# Designing a minibinder for a winged helix protein

Our target is a winged helix DNA-binding domain-containing protein from Bacteroidota.

Target sequence: MFKELNPLLHSELRLAIMSILVSVEEAEFSYLKQQTGATAGNLSVQIDKLNKAEYVEVIKTFKGKMPCTICKITPKGLEAFEEYVDALKSYITLPRV

Starting binder: DNHYSPATFHFINAMTHLYFHRELKKKYSDVKMREIYATQKLILFRVKINGKRYLLTVLRINPDDPLDRSGTLREEQ

The predicted pose of the binder on its target:
Amino acid sequence: MFKELNPLLHSELRLAIMSILVSVEEAEFSYLKQQTGATAGNLSVQIDKLNKAEYVEVIKTFKGKMPCTICKITPKGLEAFEEYVDALKSYITLPRV
Amino acid sequence: DNHYSPATFHFINAMTHLYFHRELKKKYSDVKMREIYATQKLILFRVKINGKRYLLTVLRINPDDPLDRSGTLREEQ
């Protein structure tokens, strides 16, 4: 049976953001922008969507006088990512194998 | 020259992270793990198991099959 893919994660940019945060624990906005190649505006919108879903925690802080935004994956976000990966397997598994 | 797209690269690395984290949790209850370096051929994780620090080096044996990999765990000095 084909499982539903979480539409919040079924996006090239949002999936990339989550993938990075699973691996590196926390990342600055600038690092995410560099790694994804996204515009700052689009990246900000997608991070806000992930934050509203409670998949990503957003911490606004400072490095000296410079504003710094740090993103961290939450336990709920990690669970959602794991479920997305498991659901994706239903699309590559042959019926009645 | 054989580069995945950035999104695919990070997705494969995240899958690798989940795989080894799950394998380590079969033996240990307190496992923390994060990527510190990655290329097309190699991923380096810092691993903390019960307060002790390790380096997990994962080699991708076949660049066309990200599941074809091996890992070596060494205590960090």

Every structure and binding outcome here comes from computation, not measurement.

## Aspartate, phenylalanine and leucine in place of His10, Leu18 and Glu35

We compare each candidate with the template, the best design so far, initially the starting binder. With aspartate, phenylalanine and leucine in place of its His10, Leu18 and Glu35, this candidate ranks lower for predicted binding.

In the template's first helix, His10 hydrogen-bonds to target Gln35, and Leu18 rests against target Val22, Phe81 and Glu82. On its first strand, Glu35 hydrogen-bonds to target Ser23. The candidate cannot be placed reliably, and we cannot blame any single mutation.

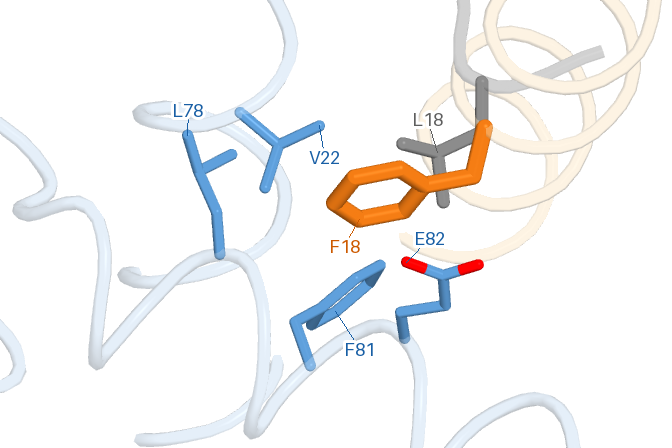
Phenylalanine (orange) in place of Leu18 (gray), with target Val22, Phe81 and Glu82 in blue. Here and below, any dashes link polar atoms that lie close in one sampled model; the text goes by what most predictions agree on, which may be fewer bonds.

## Proline, methionine and arginine in place of Ala7, Phe11 and Glu35

Proline, methionine and arginine in place of Ala7, Phe11 and Glu35: a probable wash for predicted binding.

The helix's Phe11 lies against a hydrophobic target patch of Leu15, Phe81, Val85 and Leu88, of which methionine keeps only Phe81. Meanwhile, proline meets target Glu12, arginine reaches target Val24 and Tyr31, and binder Ser5 hydrogen-bonds to target Gln35. Gains may offset losses, and we keep the template.

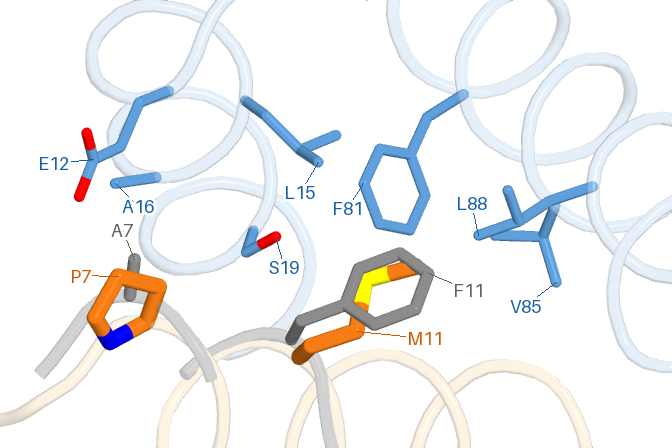
Methionine and proline in place of Phe11 and Ala7, with target Glu12, Leu15 and Phe81.

## Asparagine in place of Arg22

Asparagine in place of Arg22 versus the template: equivalent predicted binding.

Further along the helix, arginine only grazes target Glu82 and Asp86, and asparagine grazes Glu82. The charge seems to contribute little, and arginine stays.

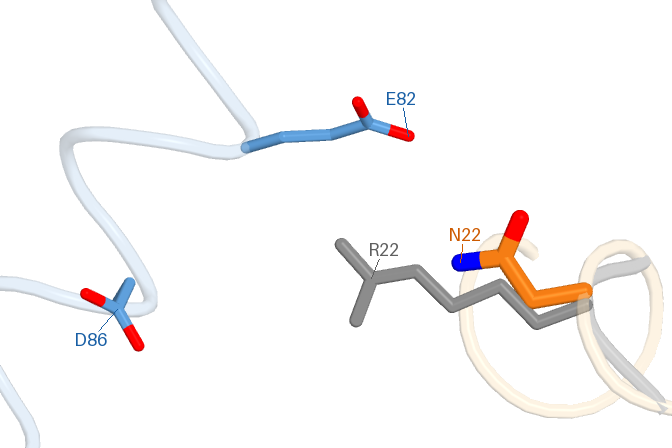
Asparagine in place of Arg22, with target Glu82 and Asp86.

## Tryptophan in place of Leu18

Benchmarked against the template, tryptophan in place of Leu18 ranks lower for predicted binding.

Leucine fits against target Val22, Phe81 and Glu82, whereas tryptophan yields no trustworthy complex. Its double ring may be too bulky for that space.

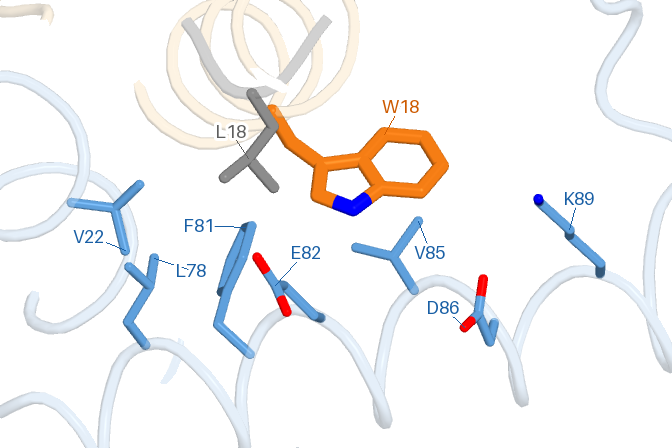
Tryptophan in place of Leu18, with target Val22, Phe81 and Glu82.

## Methionine in place of Glu35

Methionine in place of Glu35: a probable improvement in modelled binding.

The strand keeps its backbone hydrogen bond and packing with target Ser23, but gives up the side-chain hydrogen bond. Next door, binder Arg34 shifts its packing from target Glu25 to Val24. Perhaps a neutral side chain costs less to withdraw from water than a charged one. This becomes the template.

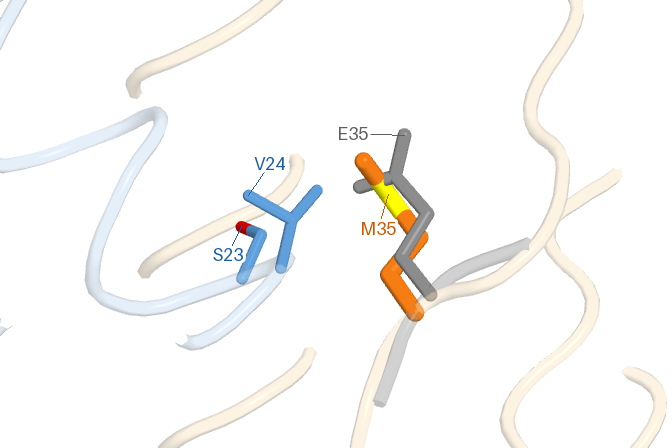
Methionine in place of Glu35, with target Ser23 and Val24.

## Proline in place of Phe11

Proline in place of Phe11 versus the template: far weaker predicted binding.

We lose the ring that covers the target's hydrophobic patch around Leu15 and Phe81, and no dependable arrangement emerges. Proline also lacks a backbone amide hydrogen, so it may disrupt the helix.

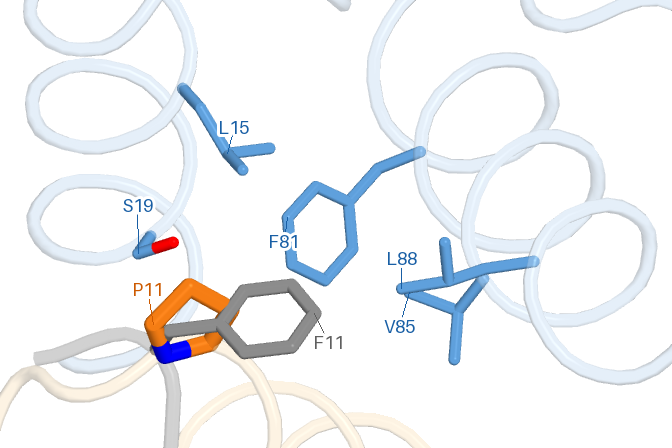
Proline in place of Phe11, with target Leu15, Phe81, Val85 and Leu88.

## Leucine in place of His17

Measured by predicted binding against the template, leucine in place of His17 ranks higher.

Both side chains lean from the helix onto target Ser23, and binder Arg34 loses its contact with target Val24, so contacts don't explain the gain. Leucine may help by favoring a helix and shedding water easily. We carry it forward alongside Met35.

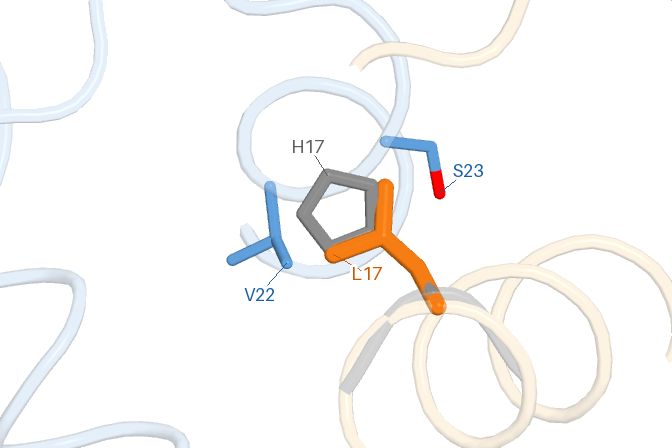
Leucine in place of His17, with target Val22 and Ser23.

## Glutamine in place of Leu18

Glutamine in place of Leu18: a probable impairment of computed binding.

Either residue touches target Phe81 and Glu82. The difference is plausibly chemical, since a polar amide is a poorer partner than leucine for the greasy ring of Phe81.

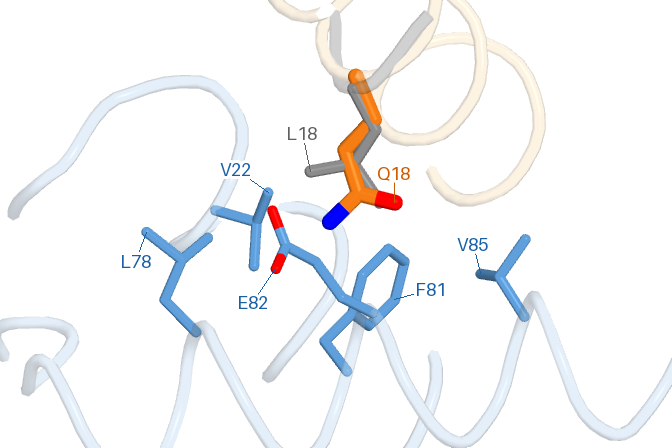
Glutamine in place of Leu18, with target Phe81 and Glu82.

## Tyrosine in place of Asn13

Tyrosine in place of Asn13 versus the template: weaker predicted binding.

This helix position only brushes target Ser23, before and after. The ring finds no new partner, and the contacts leave the decline unexplained.

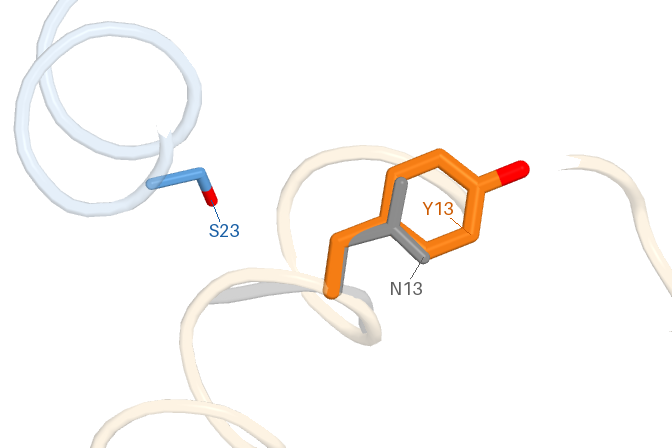
Tyrosine in place of Asn13, with target Ser23.

## Glutamate in place of Pro6

Benchmarked against the template, glutamate in place of Pro6 ranks far lower for predicted binding.

Both residues merely skim target Gln35, so the contacts offer no explanation. Proline often suits the beginning of a helix, and it may set the local shape here.

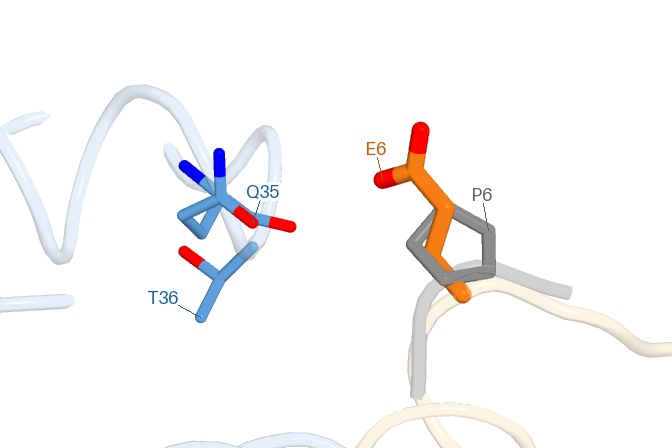
Glutamate in place of Pro6, with target Gln35 and Thr36.

## Glutamate in place of Leu17

Glutamate in place of Leu17: probably a severe impairment of modelled binding.

Leucine sits against target Ser23, but with glutamate the binder's placement becomes uncertain. Partly burying a charge without a compensating partner could be the cost.

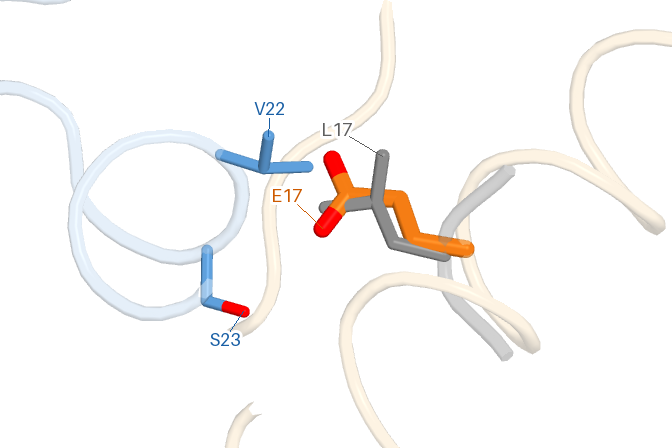
Glutamate in place of Leu17, with target Val22 and Ser23.

## Methionine in place of Leu18

Methionine in place of Leu18 versus the template: about equivalent in predicted binding.

Methionine keeps target Phe81 and Glu82 and also reaches Val85. A flexible hydrophobic chain of similar size seems acceptable, but the added contact brings no clear benefit, so leucine stays.

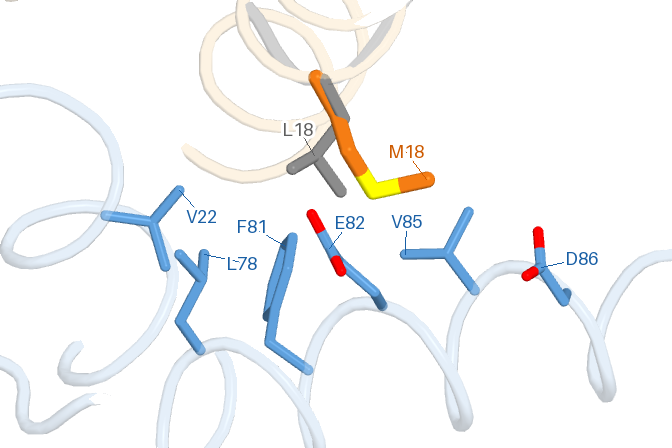
Methionine in place of Leu18, with target Phe81, Glu82 and Val85.

## Leucine in place of Ala14

Set against the template, leucine in place of Ala14 ranks far lower for computed binding.

Alanine nestles against target Ser19, Val22 and Phe81, while its backbone hydrogen-bonds to target Ser23. Leucine gives no convincing complex. The helix probably approaches too closely here to accommodate much more than a methyl group.

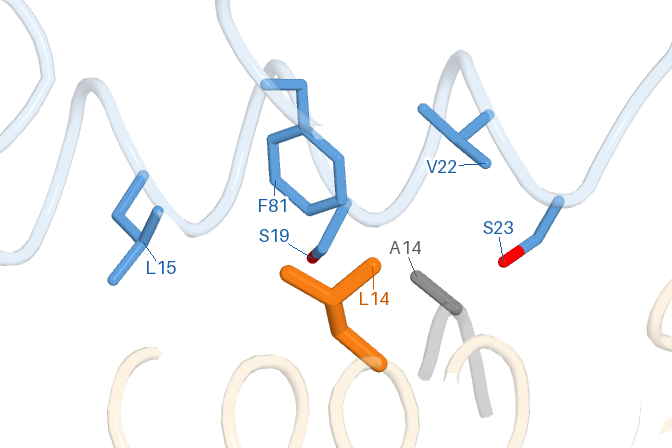
Leucine in place of Ala14, with target Ser19, Val22, Ser23 and Phe81.

## Arginine in place of Met15

Arginine in place of Met15: a probable impairment of predicted binding.

Both side chains extend from the helix to target Val85. The contact survives, but that nonpolar surface presumably suits methionine better than a charged residue.

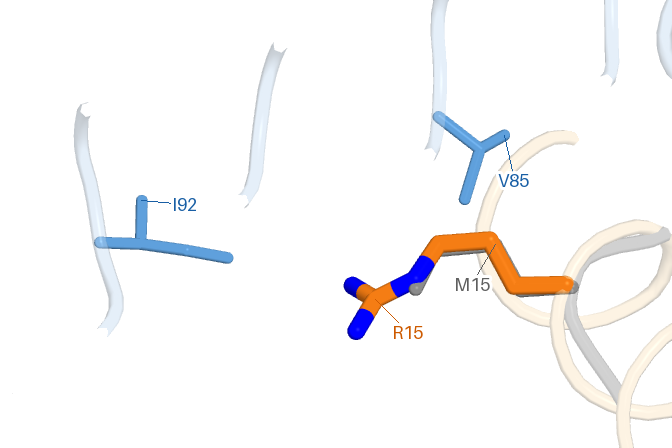
Arginine in place of Met15, with target Val85 and Ile92.

## Lysine, isoleucine and phenylalanine in place of His3, Thr8 and Leu67

Lysine, isoleucine and phenylalanine in place of His3, Thr8 and Leu67, versus the template: far stronger predicted binding.

Binder positions 3, in a loop, and 8, in the helix, make no lasting target contact before or after. Leu67, in another loop, makes none either, but phenylalanine there meets Leu94, Pro95 and Val97 in the target's tail. Binder Met15, Leu18 and Tyr19 gain contacts with target Val97, Val22 and Arg96 respectively, while binder Arg22 loses a salt bridge to target Asp86.

Engaging the tail is a plausible explanation, although we cannot separate the mutations' effects. All three enter the template.

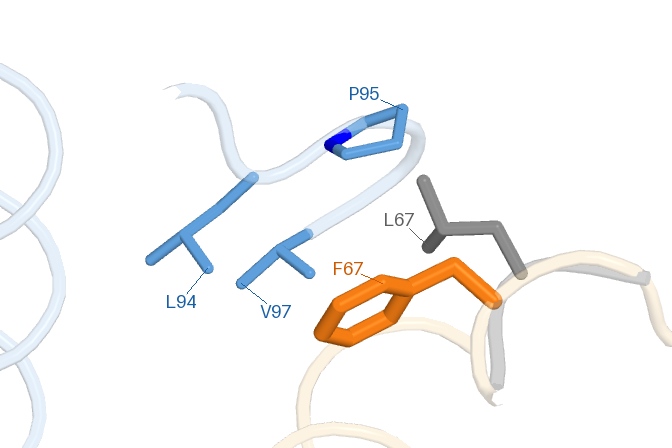
Phenylalanine in place of Leu67, with target Leu94, Pro95 and Val97.

## Tyrosine in place of Leu17

Benchmarked against this template, tyrosine in place of Leu17 ranks far lower for predicted binding.

Tyrosine keeps target Ser23 and adds Val22, and binder Arg22 regains its salt bridge. However, binder Met15 and Phe67 lose target Val97, and binder Tyr19 loses target Arg96. The ring may shift the binder enough to loosen the tail.

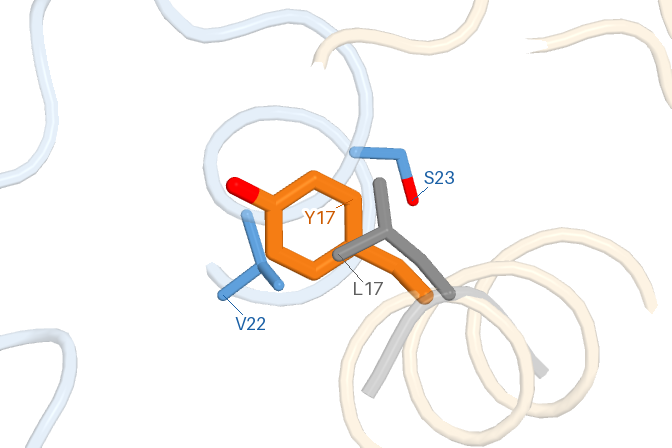
Tyrosine in place of Leu17, with target Val22 and Ser23.

## Valine, isoleucine and alanine in place of Ala7, Phe11 and Arg34

Valine, isoleucine and alanine in place of Ala7, Phe11 and Arg34: probably a large impairment of modelled binding.

Valine settles against target Glu12 and Ala16, and binder position 34 trades target Val24 for Glu25. Isoleucine keeps only Leu15 of the target's hydrophobic patch, and tail contacts thin out. Uncovering the patch may matter, but no mutation is isolated here.

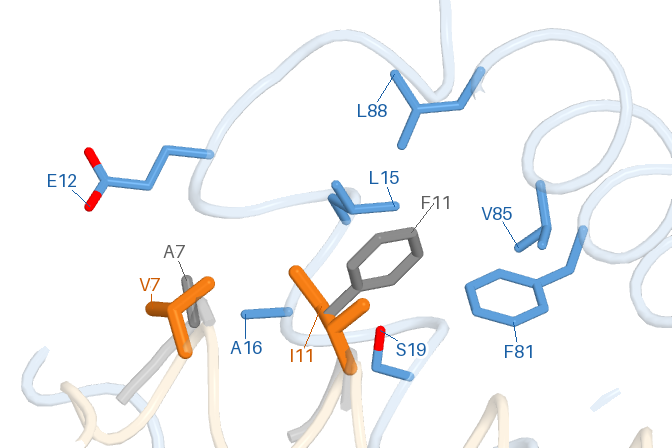
Isoleucine and valine in place of Phe11 and Ala7, with target Glu12, Leu15, Ala16 and Phe81.

## Phenylalanine in place of Leu17

Phenylalanine in place of Leu17 versus the template: far weaker predicted binding.

Like tyrosine, it touches target Val22 as well as Ser23, while binder Met15, Tyr19 and Arg34 lose target Val97, Arg96 and Val24 respectively. Since both rings fare poorly, bulk is a likelier cause than tyrosine's hydroxyl.

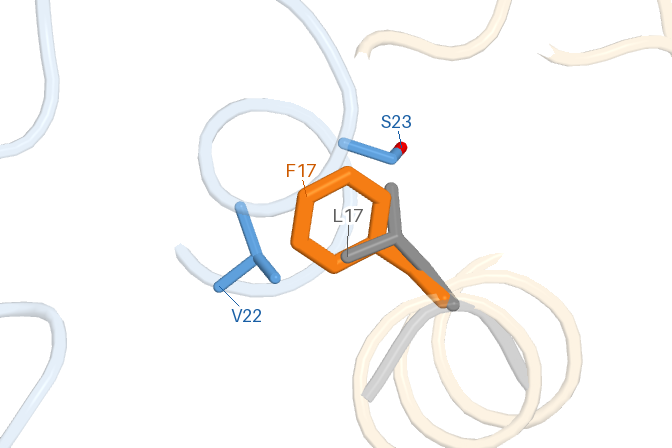
Phenylalanine in place of Leu17, with target Val22 and Ser23.

## What this target wants from a binder

The best design overall: DNKYSPAIFHFINAMTLLYFHRELKKKYSDVKMRMIYATQKLILFRVKINGKRYLLTVLRINPDDPFDRSGTLREEQ

It carries Lys3, Ile8, Leu17, Met35 and Phe67, and ranks far above the starting binder for predicted binding.

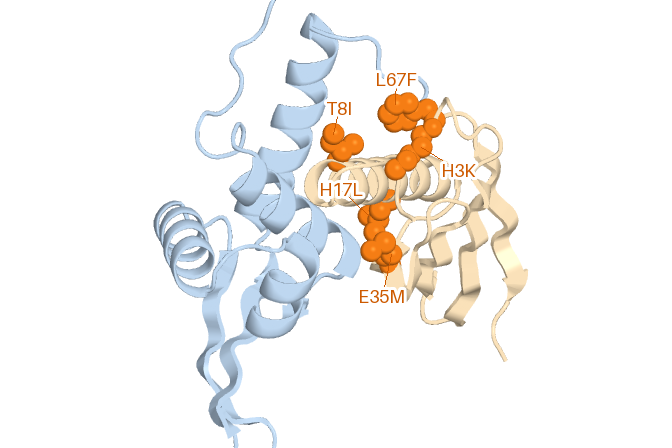
The final complex, with the target pale blue, the binder pale orange and the mutated side chains as orange spheres.

The predictions favor a binder helix with His10 hydrogen-bonding to target Gln35, aromatic Phe11 covering the hydrophobic patch, and tiny Ala14 where space appears tight. At binder positions 15, 17 and 18, they favor medium-sized, nonaromatic hydrophobic side chains. Beyond the helix, they favor methionine at 35 against target Ser23, and Phe67 against the target's tail, though we see that ring only together with Lys3 and Ile8.

In the binder, the predictions argue against glutamate at 6, proline at 11, tyrosine at 13, bulk at 14, arginine at 15, glutamate or aromatic rings at 17, and tryptophan or glutamine at 18.